# Antibody mutations against a DUF3040 domain-containing protein

The target, a DUF3040 domain-containing protein from Streptomyces albireticuli: MPSETPDEAIRRLEAERHMYSETFKNTDAGDPVTRAQLQQEMNSRTNEIQEIRADMAAGGDCLQRIVFLALAAGAGATAWWAPWPSWARLLLAVAAVGLLWIGAS

The starting Fv, numbered sequentially along each chain: VH: EVKLEESGGGLVQPGGSLKLSCAASGFTIDDYHMSWVRQTPDKRLELVAATFKDGDYTYYPDSVKGRFTISRDRAKNTLYLQMSSLKSEDTAMYYCTRANGKVPGFLEYWGQGTLVTVSA VL: DIVMTQSQKFMSTSVGDRVTVTCKASQNVLNFLAWYQQKPGQSPKGLIYSASTRDSGVPDRFIGSGSGTDFTLTISNVQSGDLAEYFCQQHKSLPFTFGAGTKLELK

Predicted starting complex, target first:
């Protein structure tokens, strides 16, 4: 079982990046080697945060598709069961097609 | 003169709770990263809580996560460590520490320590 | 977690000698390494940070060196007050982890 959630990992990495930013501010501009190392450490944390967020977004995209497909099914069922006027059925059908298109993409 | 003075240690049974205090003088605790470090009977040192200046971020290692809580009281210039669900493995000397203003991970000042003994 | 290893638990020396304490990190910690001194019955005291930068008031005879994974603390002209336990600590990544310590003793 992982001991650290994705959100906890992001907060830890942001804190570490902040530590290096503080150290960078306190490092003399005449010490370019140390400043470069600190910048590299900050960039490394930023990259790792972006990777974690990308992984979370990939999972969310899947859930979003499932939600849109479910909403389209509900809209279609509503149009089937209710005595809507013709223009309302057309609007519901267009919305269902739009939701299916968003969910499938 | 920077001074850190811990108190609140003692003997407690497993599963018990204890709150440690660290009275700071010579500086304002909000201006520095602060930490608690413990030294077990075998002399091993372990960071058990850290709190960052000007922020809400606190850090706990897995060994104490969910059981220990670090906090600051600005009005009293005092750092706290609330410990709960204590285990025999938590038996140690607990030190309050302050980072230097240049490198947050370097624990420049340490208090005298307060002993916590967890024994049935 | 980054494991810090101090392979020598005890080291024997004499006043006036030069002694070298070693520390090895399980991962590259660049120069983010600190040294602490703990005299008997006292709390630890910060000596060196960033591998080689002496903290305020630390005598010149304490010399830190190394980078990456291999670090040393050299104490030249050992004084009786230097007989203590020395701990290394990486301060690159949370949690900041410590070595098990090296105790410096009189011969």
């Amino acid at each position: 079982m992982p001991s650290e959630t994705p959100d906890e990992a992001i907060r830890r990495l942001e804190a570490e990046r902040h530590m290096y930013s503080e150290t960078f501010k306190n490092t003399d501009a005449g010490d370019p080697v140390t400043r470069a190392q600190l910048q590299q450490e900050m960039n490394s944390r930023t990259n790792e945060i972006q990777e974690i967020r990308a992984d979370m977004a990939a999972g969310g995209d899947c859930l979003q598709r499932i939600v849109f497909l479910a909403l389209a099914a509900g809209a279609g069922a509503t149009a089937w069961w209710a005595p809507w006027p013709s223009w309302a059925r057309l609007l519901l059908a267009v919305a269902a097609v739009g939701l299916l298109w968003i969910g499938a993409s | 003169e920077v001074k850190l003075e811990e108190s609140g240690g003692g003997l407690v049974q497993p599963g018990g709770s204890l709150k440690l205090s660290c009275a700071a003088s010579g500086f304002t605790i909000d201006d520095y990263h602060m930490s608690w470090v413990r030294q077990t009977p075998d002399k091993r040192l372990e960071l058990v809580a850290a709190t960052f200046k000007d922020g809400d971020y606190t850090y706990y290692p897995d060994s104490v996560k969910g059981r220990f809580t670090i906090s600051r009281d600005r009005a009293k210039n005092t750092l706290y460590l609330q410990m709960s669900s204590l285990k025999s493995e938590d038996t140690a000397m607990y030190y309050c520490t302050r980072a230097n203003g240049k490198v947050p991970g370097f624990l420049e000042y340490w208090g005298q320590g307060t002993l916590v003994t967890v024994s049935a | 977690d980054i494991v810090m290893t101090q392979s020598q638990k005890f080291m024997s020396t004499s006043v006036g000698d030069r002694v070298t304490v070693t520390c090895k990190a399980s991962q590259n910690v660049l120069n983010f390494l600190a040294w602490y001194q703990q005299k008997p019955g006292q709390s630890p005291k910060g000596l060196i940070y960033s591998a080689s930068t002496r903290d305020s008031g630390v005598p010149d005879r304490f010399i830190g060196s190394g980078s990456g994974t291999d670090f040393t603390l050299t104490i030249s002209n050992v004084q009786s007050g230097d007989l203590a336990e020395y701990f290394c600590q990486q301060h690159k990544s949370l949690p900041f982890t410590f070595g098990a310590g090296t105790k410096l003793e009189l011969k």

All structures and outcomes here are model predictions, and none has been tested by experiment.

1. What do VH Y57F, VL F32I and VL S93N do to binding? Predicted binding holds steady, so the starting design remains the reference. In CDR-H2, VH F57 leaves target R11, R12 and A15 for H18. In CDR-L1, the smaller VL I32 loses target L38 and only grazes Y20. In CDR-L3, VL N93 keeps the hydrogen bond to target R45 and adds packing against E16, which may offset the losses.

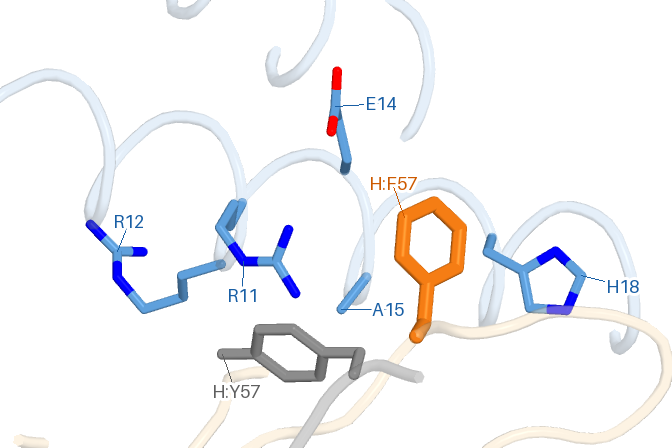
VH Y57F near target R11, R12, A15 and H18, with the old side chain gray, the new one orange and target residues blue. The close-ups each come from a single predicted structure, whose polar contacts are dashed; the text counts only contacts that most of the models share.

2. Is binding enhanced by VH Y57F, VL N31K and VL F32W? Yes, it is predicted to be, and this variant becomes the reference. VL N31 only brushed target Q37, whereas the longer lysine hydrogen-bonds to T34. VL W32 keeps the packing against target Y20 and L38 and adds E41, which can accept a hydrogen bond from the indole NH. VH F57 retains the tyrosine's contacts, so the gain probably comes from CDR-L1.

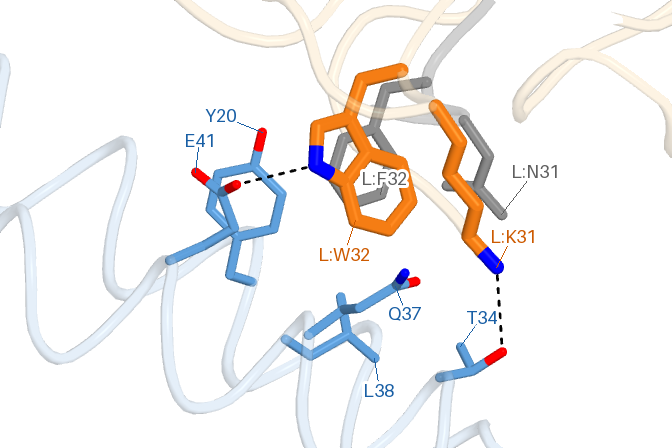
VL F32W and N31K with target Y20, T34, Q37, L38 and E41.

3. Do VH Y59R and P104I compromise binding? Yes, severely, in the prediction. VH Y59 in CDR-H2 lay against target R12. Arginine gains a salt bridge to target E4 but puts positive charge beside R12, which neighboring VH F57 stops contacting. In CDR-H3, VH I104 still covers target M19 and Y20, but VH K102 loses its backbone hydrogen bond to T23. Charge repulsion and the loss of proline's rigidity are both plausible causes.

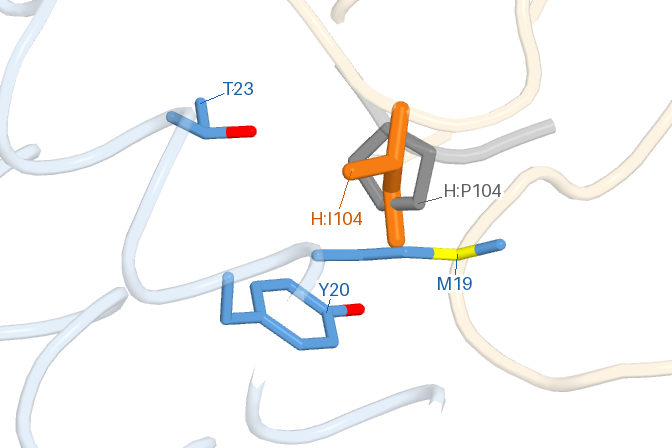
VH P104I with target M19, Y20 and T23.

4. What would you expect from VH F52W and D54K with VL K31S and L94Y? Probably much weaker binding. In CDR-H2, VH W52 adds target H18 to A15 and M19, while VH K54 removes a negative charge near E22 but finds no stable partner. VL S31 hydrogen-bonds to target Q37 instead of T34, and VL Y94 in CDR-L3 extends its packing from R12 to E16 and M19. Meanwhile VH H33 loses its hydrogen bond to target E22, perhaps because the larger rings crowd the site.

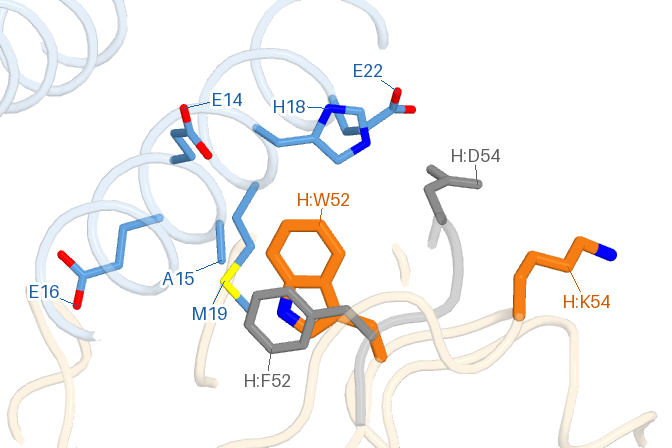
VH F52W and D54K with target A15, H18, M19 and E22.

5. How does a variant with VH F52V and VL L94F compare with the reference? It probably outperforms it, and becomes the new reference. VL F94 keeps leucine's packing against target R12 and the backbone hydrogen bond to E16, while its ring also lies against E16 and M19. VL K92 gains a salt bridge to target E41. VH V52 only skims target A15, H18 and M19, so the light chain seems the likelier source of the gain.

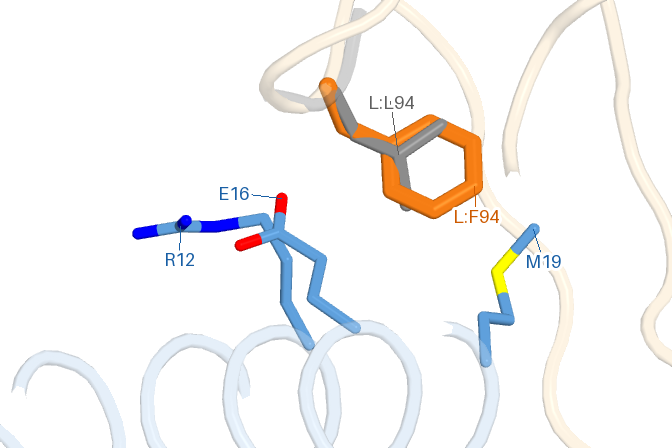
VL L94F with target R12, E16 and M19.

6. What do VH V52F, K53Y and D54L with VL F94Y do to binding? They are predicted to weaken it. VH F52 restores packing against target A15 and M19, but VH Y53 turns the salt bridge with E22 into a hydrogen bond. VH L54 cannot make the hydrogen bond that aspartate makes to target H18 in the reference. VL Y94 keeps phenylalanine's contacts, so the lost polar interactions in CDR-H2 are a possible explanation.

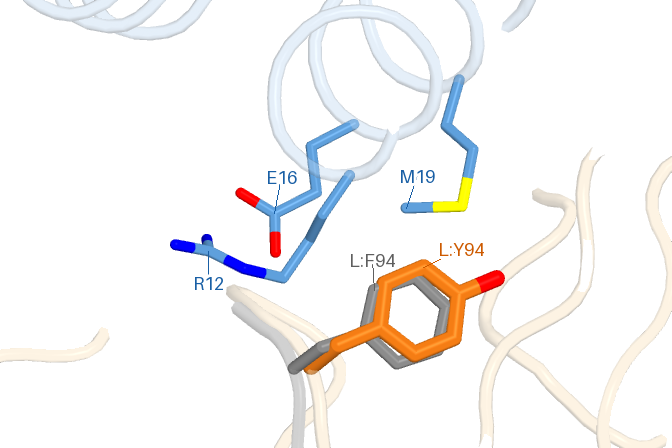
VL F94Y with target R12, E16 and M19.

7. Is binding enhanced by VH F57L and Y59D? No, it is predicted to be greatly diminished. The variant cannot be placed reliably on the target, so its contacts are unknown. Both mutations remove rings that rested against target R12. Aromatic faces stack well on arginine, and an opposite charge at VH 59 apparently cannot make up for losing the pair.

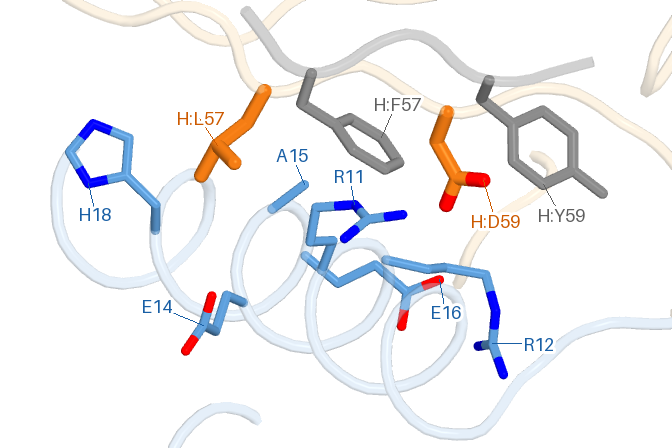
VH F57L and Y59D with target R11, R12 and A15.

8. Do VH K102E, P104I and G105P with VL S93P compromise binding? Yes, the predicted loss is large. VH I104 adds target T23 to its packing, and both new prolines, at formerly marginal positions, reach M19. However, VH E102 loses the backbone hydrogen bond to target T23, and VH D54 loses H18. Moving prolines around may distort the CDR3 loops by more than the extra packing repays.

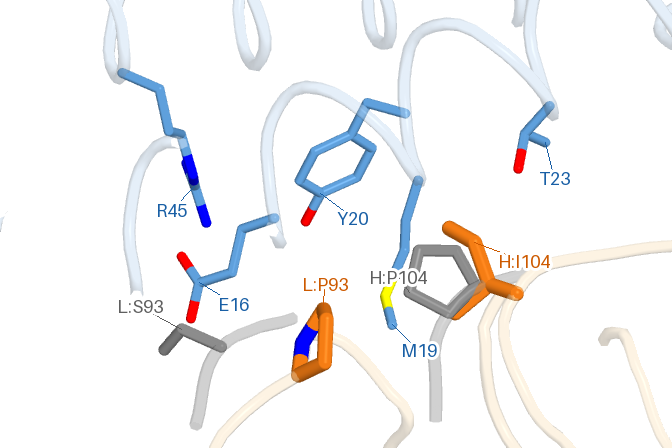
VH P104I and VL S93P with target E16, M19, Y20, T23 and R45.

9. What would you expect from VH G105F and VL F94L? Probably weaker binding. VH F105 packs against target M19, which glycine hardly reached, but VL L94 gives up the ring's packing against E16 and M19. The hydrogen bonds from VH H33 to target E22 and from VH D54 to H18 also disappear. This fits a preference for phenylalanine at VL 94, although the added bulk in CDR-H3 could share the blame.

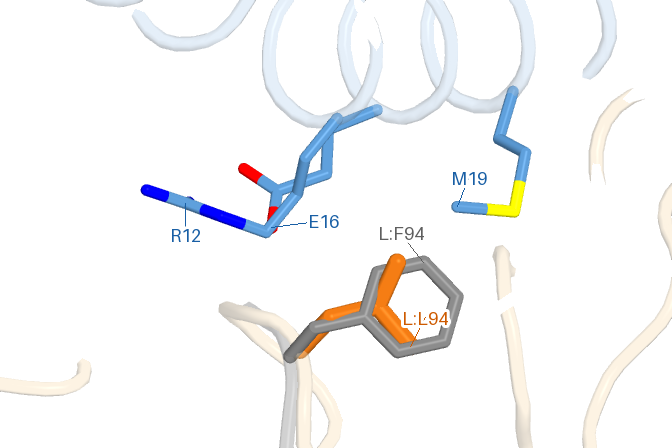
VL F94L with target R12, E16 and M19.

10. How do VH K53T and V103N fare against the reference? The variant probably matches it, and the reference stays. The short VH T53 loses the salt bridge to target E22, while VH N103 only brushes T23, as valine did. The salt bridge therefore seems dispensable here, perhaps because water competes for such charged pairs.

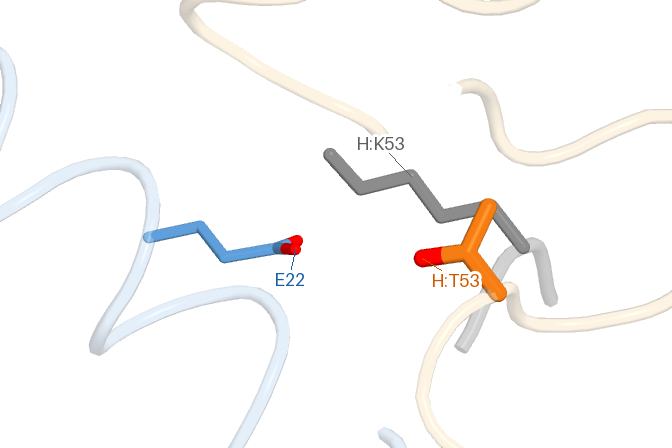
VH K53T with target E22.

11. What do VH K53Y, D54P and P104A with VL S93Y do to binding? They are predicted to weaken it sharply. No reliable bound arrangement emerges, so new contacts cannot explain the result. The mutations remove side chains that engaged target E22, H18, M19 and Y20, and put a large ring where serine grazed E16 and R45. Shifting prolines may also reshape both heavy-chain loops.

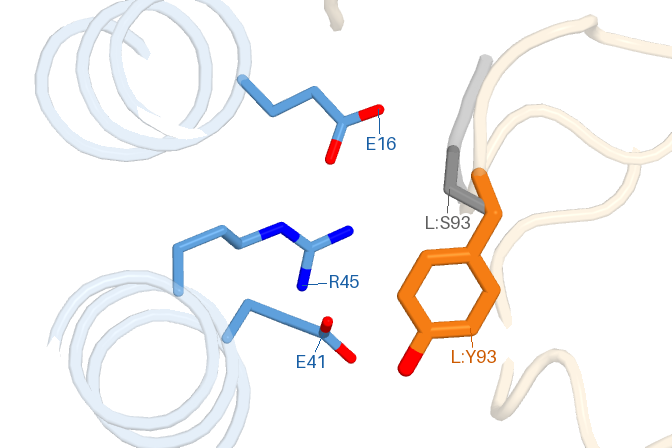
VL S93Y laid onto the earlier design's pose, with target E16, E41 and R45.

12. Is binding enhanced by VH V52L, G101P and E108Q with VL L30G? Yes, according to the prediction, and this variant becomes the reference. VH L52 packs against target A15 and M19, a nonpolar patch that valine only skimmed. VH P101 remains marginal at target N26 but may stiffen CDR-H3, where VH K102 now packs against N26. VH 108 makes no stable contact either way. The gain comes despite VL G30 losing target E41 and VH D54 leaving H18, and no single mutation can be credited.

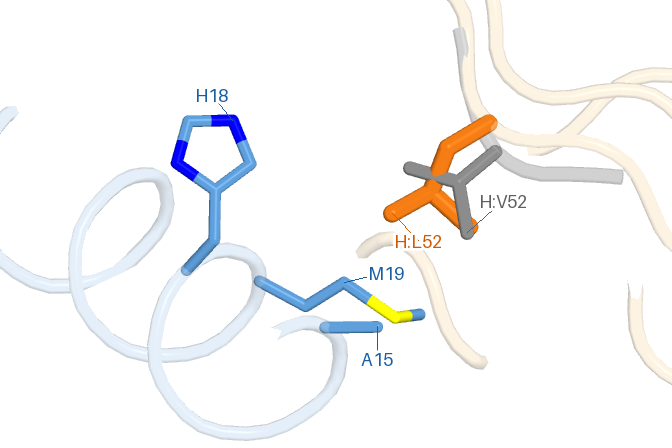
VH V52L with target A15, H18 and M19.

13. Do VH K53S and F57S compromise binding? Yes, binding is predicted to fall. VH S53 loses the salt bridge to target E22, and VH S57 only grazes A15 where the ring covered R11, R12 and A15. Since step 10 tolerates losing that salt bridge, the missing ring is the likelier cause.

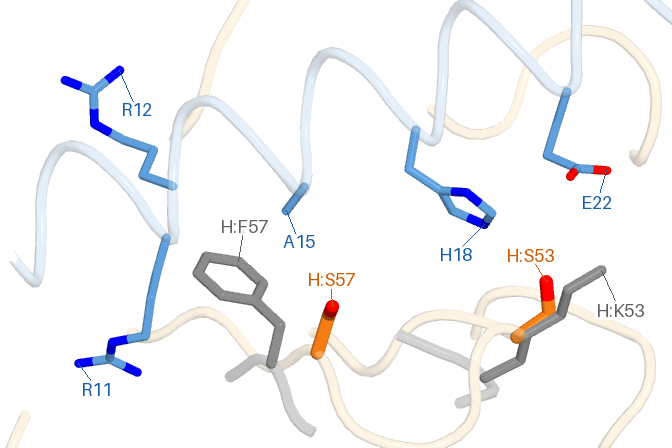
VH F57S and K53S with target R11, R12, A15, H18 and E22.

14. What would you expect from VH F57E and P101G with VL W32F and S93G? Probably far weaker binding. VH E57 abandons target R11, R12 and A15 to hydrogen-bond with H18. VL F32, smaller and lacking an NH, loses target Q37, L38 and the hydrogen bond to E41, while VL G93 is as marginal as serine. VH G101 gains a backbone hydrogen bond to target N26, but VH K102 loses T23 and N26, and VH H33 loses its bond to E22. The interface seems to loosen in several places at once.

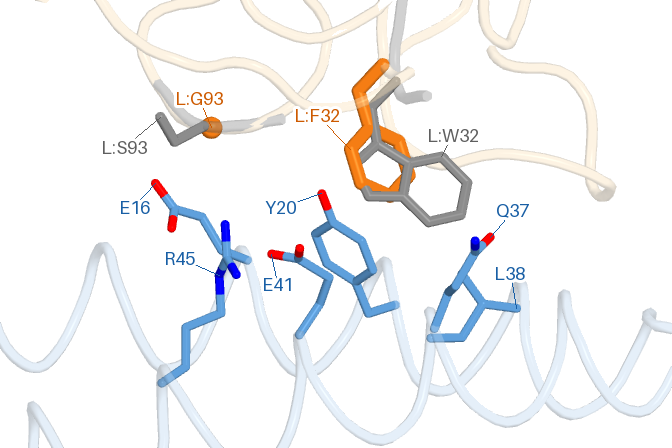
VL W32F and S93G with target E16, Y20, Q37, L38, E41 and R45.

15. How do VH Y59W and K102Y fare against the reference? The variant probably underperforms it. VH Y102 preserves lysine's backbone hydrogen bond to target T23 and its packing against N26. VH W59, though larger than tyrosine, makes only slight contact with target R12. That position may therefore need a particular ring shape, and size alone seems not to help.

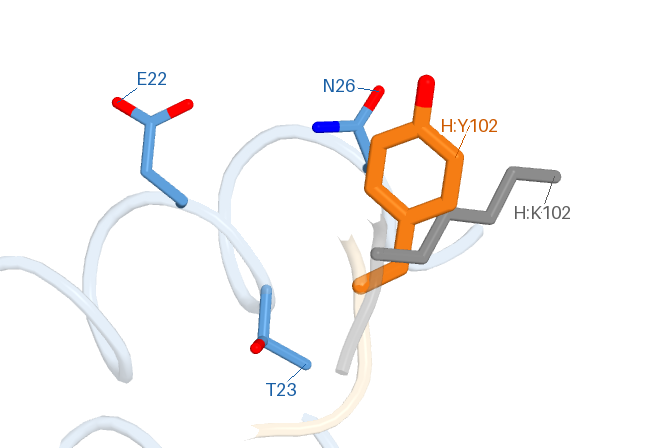
VH K102Y with target E22, T23 and N26.

16. What do VH K53S and F57I with VL W32F and K92R do to binding? They are predicted to weaken it greatly. VL R92 reproduces lysine's contacts, while VH S53 loses the salt bridge to target E22. VH I57 keeps target A15 but trades R11 and R12 for H18. VL F32 again loses target Q37, L38 and the hydrogen bond to E41, and neighboring VL K31 lets go of T34. As in step 14, changing VH 57 and VL 32 together probably accounts for much of the loss.

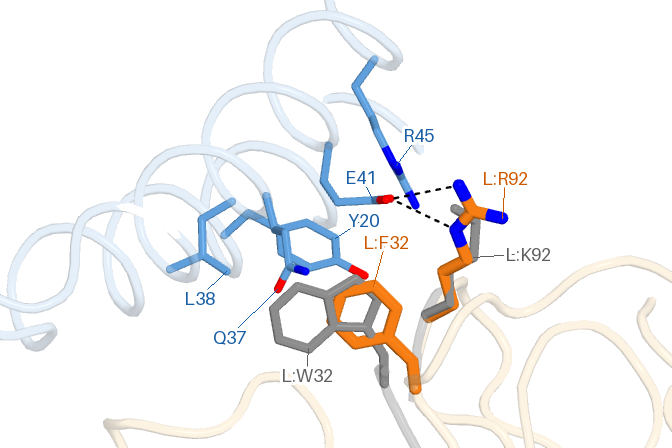
VL K92R and W32F with target Y20, Q37, L38, E41 and R45.

The best design is the one from step 12, with a confidently modelled interface and much stronger predicted binding than the start. It carries VH F52L, Y57F, G101P and E108Q, and VL L30G, N31K, F32W and L94F.

Its sequence: VH: EVKLEESGGGLVQPGGSLKLSCAASGFTIDDYHMSWVRQTPDKRLELVAATLKDGDFTYYPDSVKGRFTISRDRAKNTLYLQMSSLKSEDTAMYYCTRANPKVPGFLQYWGQGTLVTVSA VL: DIVMTQSQKFMSTSVGDRVTVTCKASQNVGKWLAWYQQKPGQSPKGLIYSASTRDSGVPDRFIGSGSGTDFTLTISNVQSGDLAEYFCQQHKSFPFTFGAGTKLELK

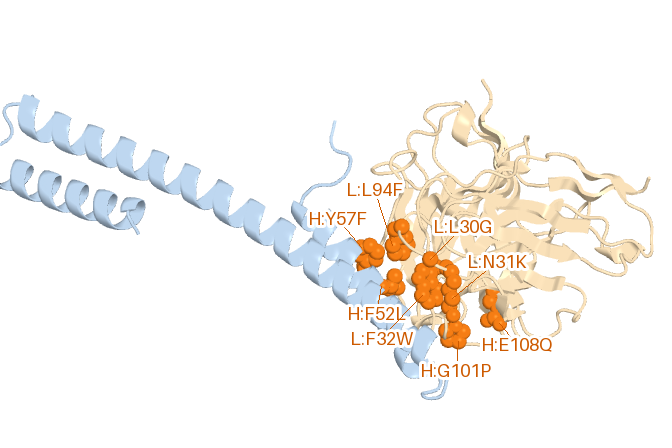
The final complex, with the target pale blue, the binder pale orange and side chains that differ from the start as orange spheres.

On this largely helical site, the predictions favor aromatic rings against the target's long side chains: VH F57 and Y59 at R12, VL F94 across R12, E16 and M19, and VL W32 at Y20, L38 and E41, where it also donates a hydrogen bond. Around target M19 they favor a medium-sized aliphatic residue at VH 52, proline at VH 104 and phenylalanine at VL 96.

The favored polar contacts join VL K31 to target T34, VL K92 to E41, VH H33 to E22, VH K65 to E8 and the VH 102 backbone to T23. The salt bridge from VH K53 appears more negotiable.

The predictions argue against removing the ring at VH 57, placing charge or tryptophan at VH 59, replacing VH P104, enlarging VH 105, or returning VL W32 to phenylalanine. Because every step combines mutations, these preferences are inferred from patterns across variants.